Nanobody design against a Chloroflexota AsnC/Lrp ligand-binding domain protein

Target sequence: MKAYVLVVANPGATKAVYAALSEVKGVTACHEVMGPYDIVAEIDVEDLADVPPILSDHIRTIPGVESTTSLVTFPE

Starting nanobody (VHH): EVQLVESGGGVVQPGGSLRLSCVASRIISSIDVMAWYRQTPGNQRDWLATITSSDPTFYADSVKGRFTVSRDNAKNTVYLQMNSLRPEDTALYYCRDNKYQYWGQGTLVTVSS

The two are predicted to dock like this:
Amino acid sequence: MKAYVLVVANPGATKAVYAALSEVKGVTACHEVMGPYDIVAEIDVEDLADVPPILSDHIRTIPGVESTTSLVTFPE
Amino acid sequence: EVQLVESGGGVVQPGGSLRLSCVASRIISSIDVMAWYRQTPGNQRDWLATITSSDPTFYADSVKGRFTVSRDNAKNTVYLQMNSLRPEDTALYYCRDNKYQYWGQGTLVTVSS
Repeated sequence: MKAYVLVVANPGATKAVYAALSEVKGVTACHEVMGPYDIVAEIDVEDLADVPPILSDHIRTIPGVESTTSLVTFPE
Repeated sequence: EVQLVESGGGVVQPGGSLRLSCVASRIISSIDVMAWYRQTPGNQRDWLATITSSDPTFYADSVKGRFTVSRDNAKNTVYLQMNSLRPEDTALYYCRDNKYQYWGQGTLVTVSS
């Protein structure tokens, strides 16, 4: 199943955060984007319960991350 | 609770150099992603530089070409080499990693003639 994490980075830090996100287990894609967010990360997990630990322990902790917002897809 | 400890600050003249160090108060694991920040009174902390676990480095435009971040894994230490210092670089400097989510006391850098 997939979750999308919308990331706001500190000013100037977007490329550093992008590089660190690409090193996180479970992150299958990262995109720098235009708009109110700086990066969209795609997370692929076995279980929805796996998303909160990834966010709290591995994504929000990245230096340069200001905030995150998560979008979880409906099952098909 | 592990804290990161900054050191190496001091008073220098414009155009001078300093090297800051960031080390864990206890060694419990390797430092993977580390960043340097600085703060002036009344302002938020500004991101300056990041070194990732595979050693790519990234810099804010205000310090690119003047500051260099590096790592010594044997000592579990990250450094910030600051060259061509300017009065506007006067600030309290902090390090932060992706595992130990605490701000230390920082190390003061003063650039004045």

The site on this AsnC/Lrp transcription regulator consists of a helix, from Ala13 to Glu23, and loops that carry Asn10, Gly12, Thr61, Pro63 and Gly64. Both chains are numbered sequentially, without an antibody numbering scheme. All structures and binding outcomes here are predictions, with no experimental measurements behind them.

At the start, the binder's Trp47, Thr50 and Phe58 lie against the target helix, while its Ser53 and Ser54 hydrogen-bond to target Glu23. Binder Val33 and Ala35 rest on target Pro63, with Val33 also reaching Ala20. Framework Tyr37 hydrogen-bonds to the target's Asn10 and Gly64 backbone, and CDR3 Asn98 and Gln101 meet target Thr61. Each mutant is built on, and compared with, the working design, meaning the best one so far.

T52I with S53T is evaluated for its effect on binding, and the predicted call is favorable. In CDR2, Thr52 only grazes target Ala19 and Glu23, whereas Ile52 sits against Ala19 and Ala20. Binder Thr53 drops the hydrogen bond Ser53 made to Glu23, and Val33 loses Ala20. A nonpolar side chain covering the alanine methyls plausibly outweighs these losses, though neither edit is tested alone. Both enter the working design.

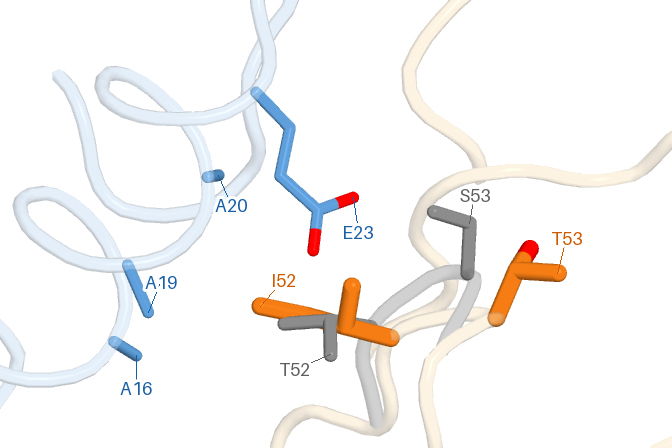
T52I and S53T beside target Ala16, Ala19, Ala20 and Glu23, with old side chains gray, new ones orange and target residues blue. Dashes in these pictures mark polar contacts in a single prediction; the text counts only contacts that most of the models share.

The I52Y, F58E mutant's predicted affinity sinks below that of the working design. The binder adopts a different pose. Tyr52 leaves the helix alanines for target Pro63 and a hydrogen bond to the Gly64 backbone. Phe58 had covered target Lys15, Ala16 and Ala19, but Glu58 merely brushes Asn10 and Gly64. Added bulk and a charge in place of a ring could each unseat CDR2 from this largely nonpolar face.

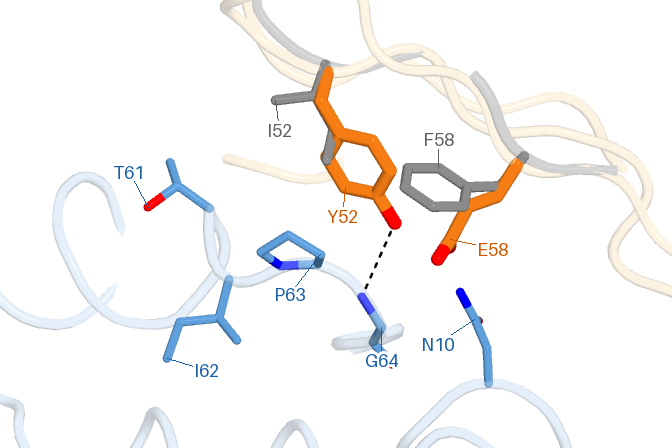
I52Y and F58E near target Asn10, Thr61, Pro63 and Gly64, with the old binder laid onto the new pose.

With A35S, modelled binding comes out much weaker than for the working design. The methyl of CDR1 Ala35 rests on target Pro63, and with serine no reliable pose emerges. A hydroxyl pressed against the proline ring would likely give up its water without finding a partner.

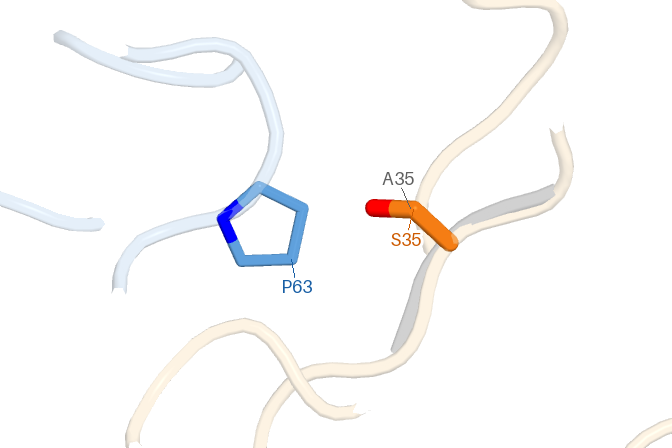
A35S beside target Pro63, with the mutant laid onto the earlier design's pose.

The S54T, D97G mutant shows reduced binding in the prediction. Ser54 had hydrogen-bonded to target Glu23, while Asp97 only skimmed Thr61 and Pro63. The mutant cannot be placed with confidence. Threonine's methyl might disturb the hydrogen bond, or glycine might loosen CDR3.

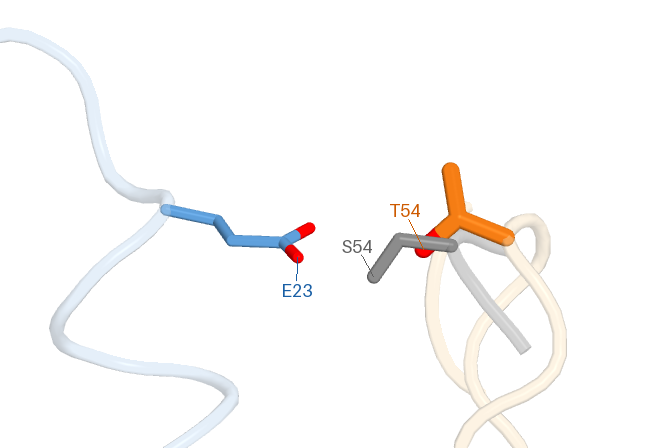
S54T beside target Glu23, with the mutant laid onto the earlier design's pose.

V33I with M34S, modelled against the target, gives a gain in affinity. Val33 touches only target Pro63, whereas the longer Ile33 spans Pro63 and Ala20. Binder Arg96 also settles against Pro63. Position 34 makes no lasting contact as either residue, so better filling of the space between helix and loop is the likelier explanation, though it is not isolated. Both edits are carried forward.

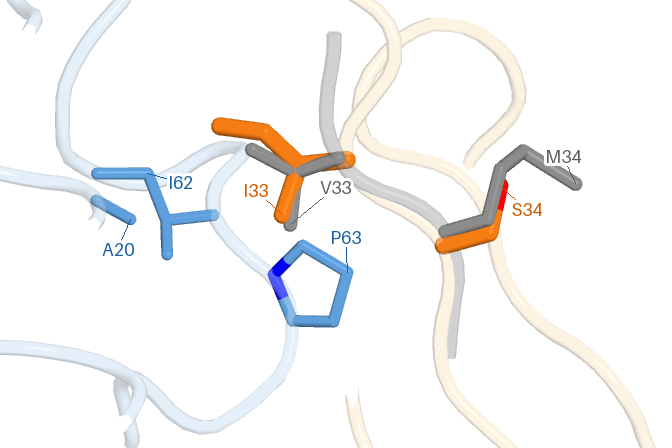
V33I and M34S with target Ala20, Ile62 and Pro63.

If T50Y and F58L are built into the binder, the target is expected to find it a far looser partner. Thr50 had rested on target Ala16, and Phe58 on Lys15, Ala16 and Ala19. No dependable pose remains. Tyrosine may be too large for the space over Ala16, and leucine may cover the helix less well than a flat ring.

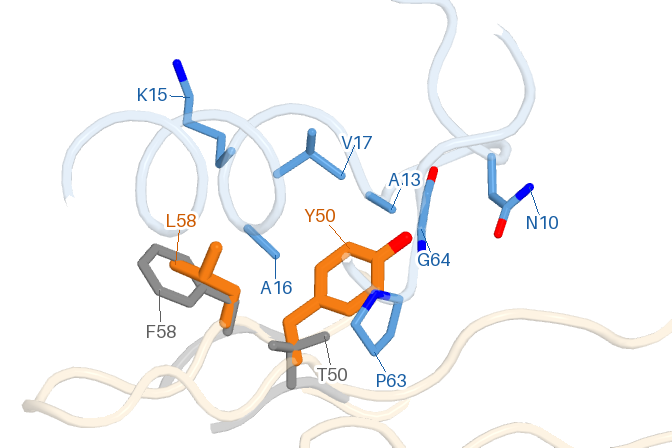
T50Y and F58L near target Lys15, Ala16 and Pro63, with the mutant laid onto the earlier design's pose.

For D97H with Q101Y, the computed call is strongly unfavorable. In the working design, Gln101 lies against target Thr61 and hydrogen-bonds to its backbone. Tyr101 keeps only the packing, and His97 loses the faint contact Asp97 had with Thr61 and Pro63. These small changes hardly explain so large a drop, and the rings may instead distort the short CDR3.

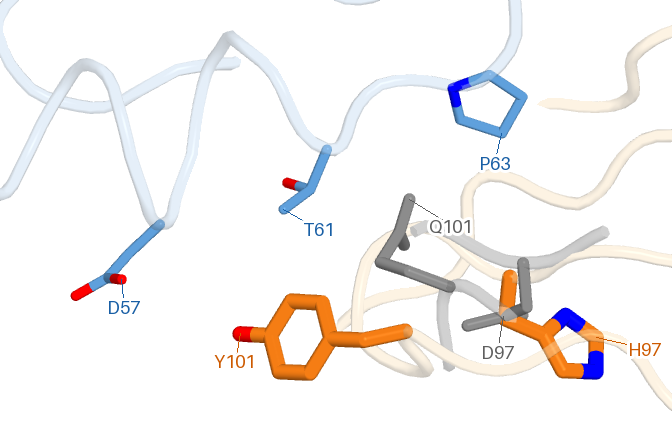
D97H and Q101Y with target Asp57, Thr61 and Pro63.

The D97W, Q101S mutant's predicted affinity falls far below the working design's. Despite its size, Trp97 only grazes target Thr61 and Pro63, as aspartate did. Ser101 loses both the packing and the hydrogen bond at Thr61, probably because it is too short.

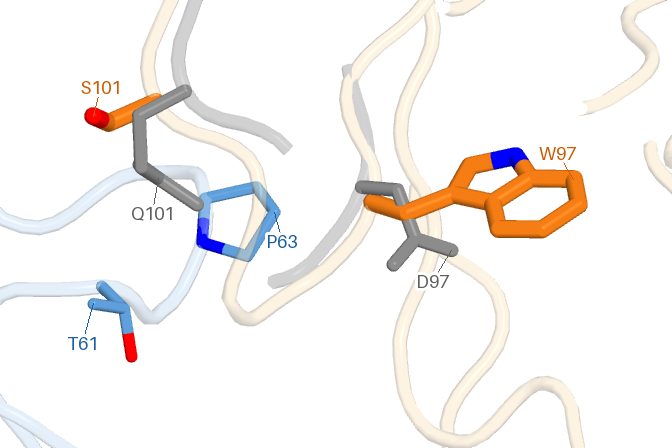
D97W and Q101S with target Thr61 and Pro63.

With I33L and A35V, computed binding comes out much weaker. Ile33 had bridged target Ala20 and Pro63, with Ala35 also on the proline, and the mutant finds no convincing pose. Both edits stay nonpolar, which points to shape: leucine branches differently, and valine may crowd the ring.

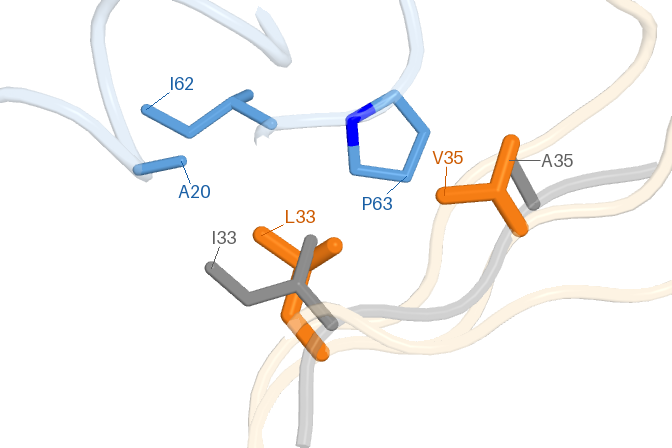
I33L and A35V near target Ala20, Ile62 and Pro63, with the mutant laid onto the earlier design's pose.

The I31K, I52L mutant shows essentially unchanged binding in the model. Ile31 just brushes target Glu23, and Lys31 forms no steady contact despite the opposite charge. Leu52 covers target Ala19 and Ala20, where Ile52 in this model covers only Ala20, and binder Arg96 leaves Pro63. Leucine seems an adequate substitute, but the working design stays as it is.

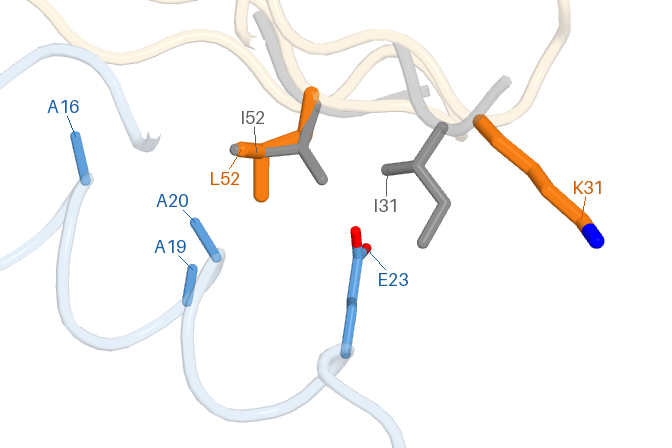
I31K and I52L with target Ala16, Ala19, Ala20 and Glu23.

Q101I, modelled against the target, brings a gain in affinity. Ile101 keeps the packing on target Thr61 but gives up glutamine's hydrogen bond to its backbone, and binder Arg96 comes off Pro63. The contacts alone do not explain the gain, though a branched nonpolar side chain may suit the threonine methyl better. The edit joins the working design.

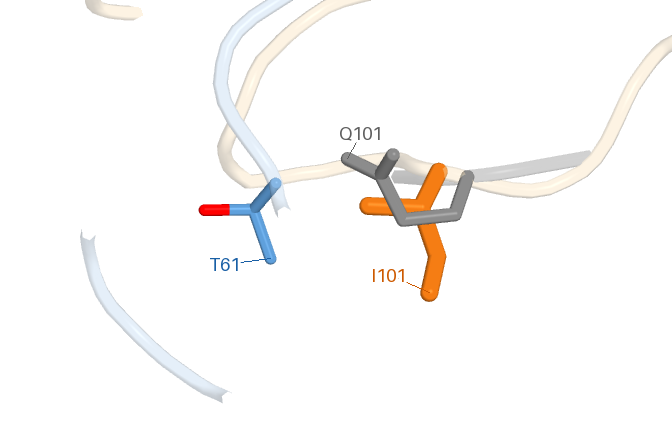
Q101I beside target Thr61.

With N98D in the binder, the target is predicted to find it a far looser partner. Asn98 lies against target Thr61, and the mutant has no trustworthy pose. Aspartate is nearly the same shape, so the likely cost is a negative charge beside a loop segment that does little to balance it.

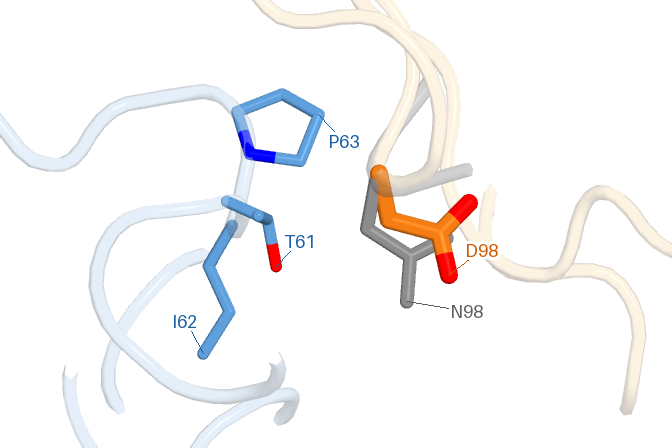
N98D with target Thr61, Ile62 and Pro63.

For I52F, the predicted call is strongly unfavorable. Ile52 now fits against target Ala19, Ala20 and Glu23, while phenylalanine leaves the pose unresolved. Taken with the tyrosine mutant, this suggests too little room for an aromatic ring against the helix.

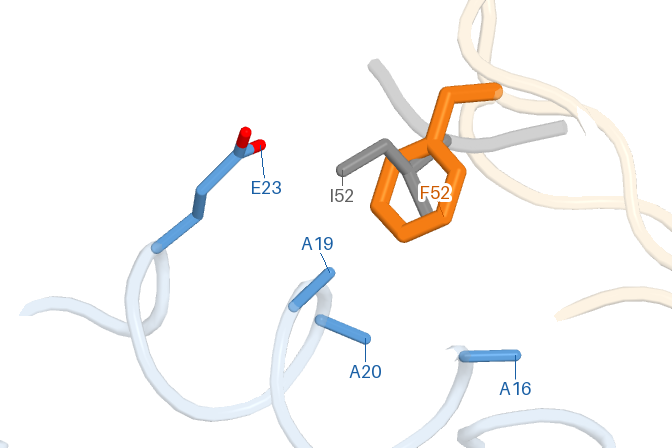
I52F with target Ala16, Ala19, Ala20 and Glu23.

The D97N, I101Q mutant's predicted affinity stays about level with the working design's. Asn97 skims target Thr61 and Pro63 as aspartate did, and Gln101 still lies on Thr61. Binder Arg96 regains Pro63, while Thr53 loses a hydrogen bond to target Glu23 that it has recovered in the working design. Asn97 may offset the return to glutamine, or isoleucine's advantage may be modest. Neither edit is kept.

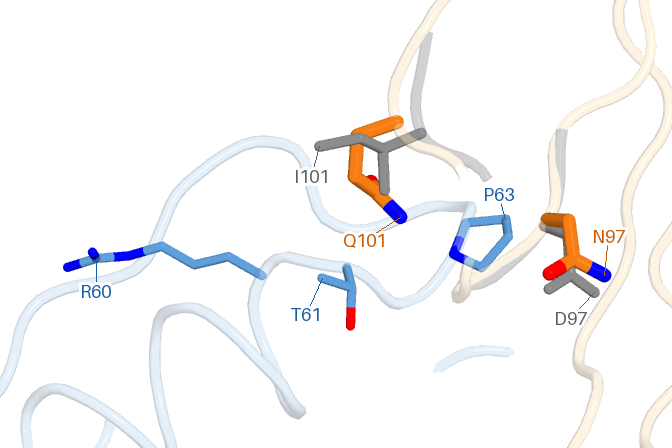
D97N and I101Q with target Arg60, Thr61 and Pro63.

With D97N and N98D, modelled binding comes out much weaker. Asn97 still only grazes the target, and Asp98 trades asparagine's packing on target Thr61 for a hydrogen bond through its own backbone. The net charge of CDR3 is unchanged, so the trouble seems to be a charge at position 98 in particular.

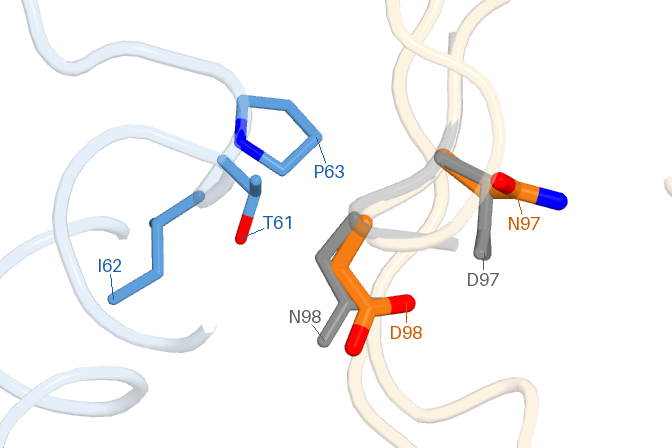
D97N and N98D with target Thr61, Ile62 and Pro63.

The F58Y, N98D mutant shows greatly reduced binding in the prediction. Phe58 had covered target Lys15, Ala16 and Ala19, and Asn98 had met Thr61, but no confident placement is found for the mutant. N98D alone does the same, so little can be said about the added hydroxyl at 58.

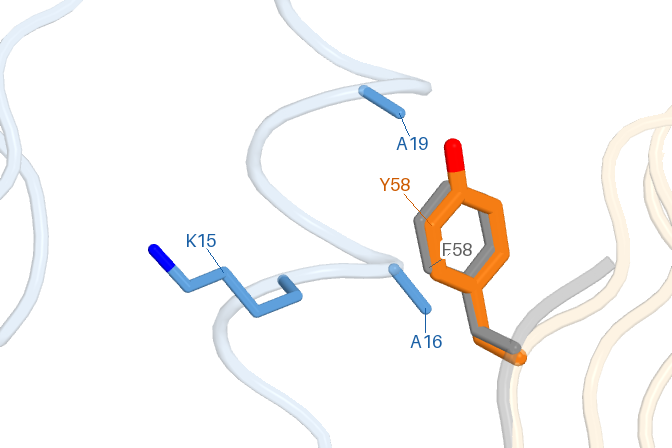
F58Y with target Lys15, Ala16 and Ala19.

The best design overall carries V33I, M34S, T52I, S53T and Q101I. It is predicted to bind far better than the starting nanobody, with moderate confidence in the modelled interface.

Final sequence: EVQLVESGGGVVQPGGSLRLSCVASRIISSIDISAWYRQTPGNQRDWLATIITSDPTFYADSVKGRFTVSRDNAKNTVYLQMNSLRPEDTALYYCRDNKYIYWGQGTLVTVSS

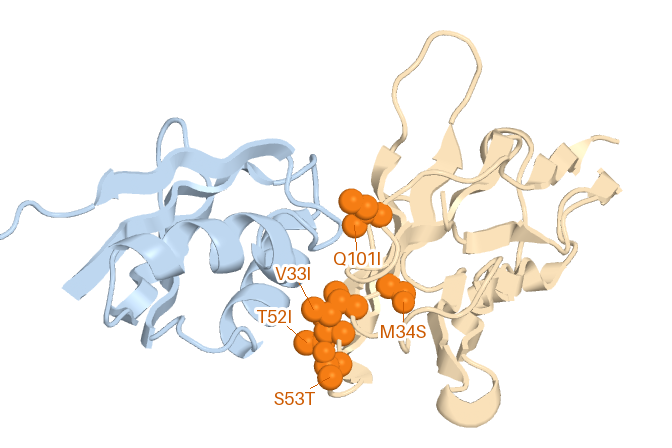
The final complex, with the target pale blue, the binder pale orange and side chains that differ from the start as orange spheres.

The predictions favor closely fitted nonpolar side chains over the target's helix alanines and Pro63. On the binder, that means isoleucine at 33 to bridge Ala20 and Pro63, a small alanine at 35, and isoleucine or perhaps leucine at 52. Trp47, Thr50 and Phe58 cover the rest of the helix face. Thr53 and Ser54 offer hydroxyls to target Glu23, and Tyr37 bonds to target Asn10 and Gly64, although Tyr37 and Trp47 are never varied. Against target Thr61, the models prefer neutral asparagine at 98 and isoleucine at 101, with glutamine workable alongside Asn97.

The clearest things to avoid, by prediction, are serine at 35, an aromatic ring at 52 and aspartate at 98. Larger residues at 35, 50 or 97 and replacements for Phe58 also accompany predicted losses, but only in paired edits, so those warnings are less certain.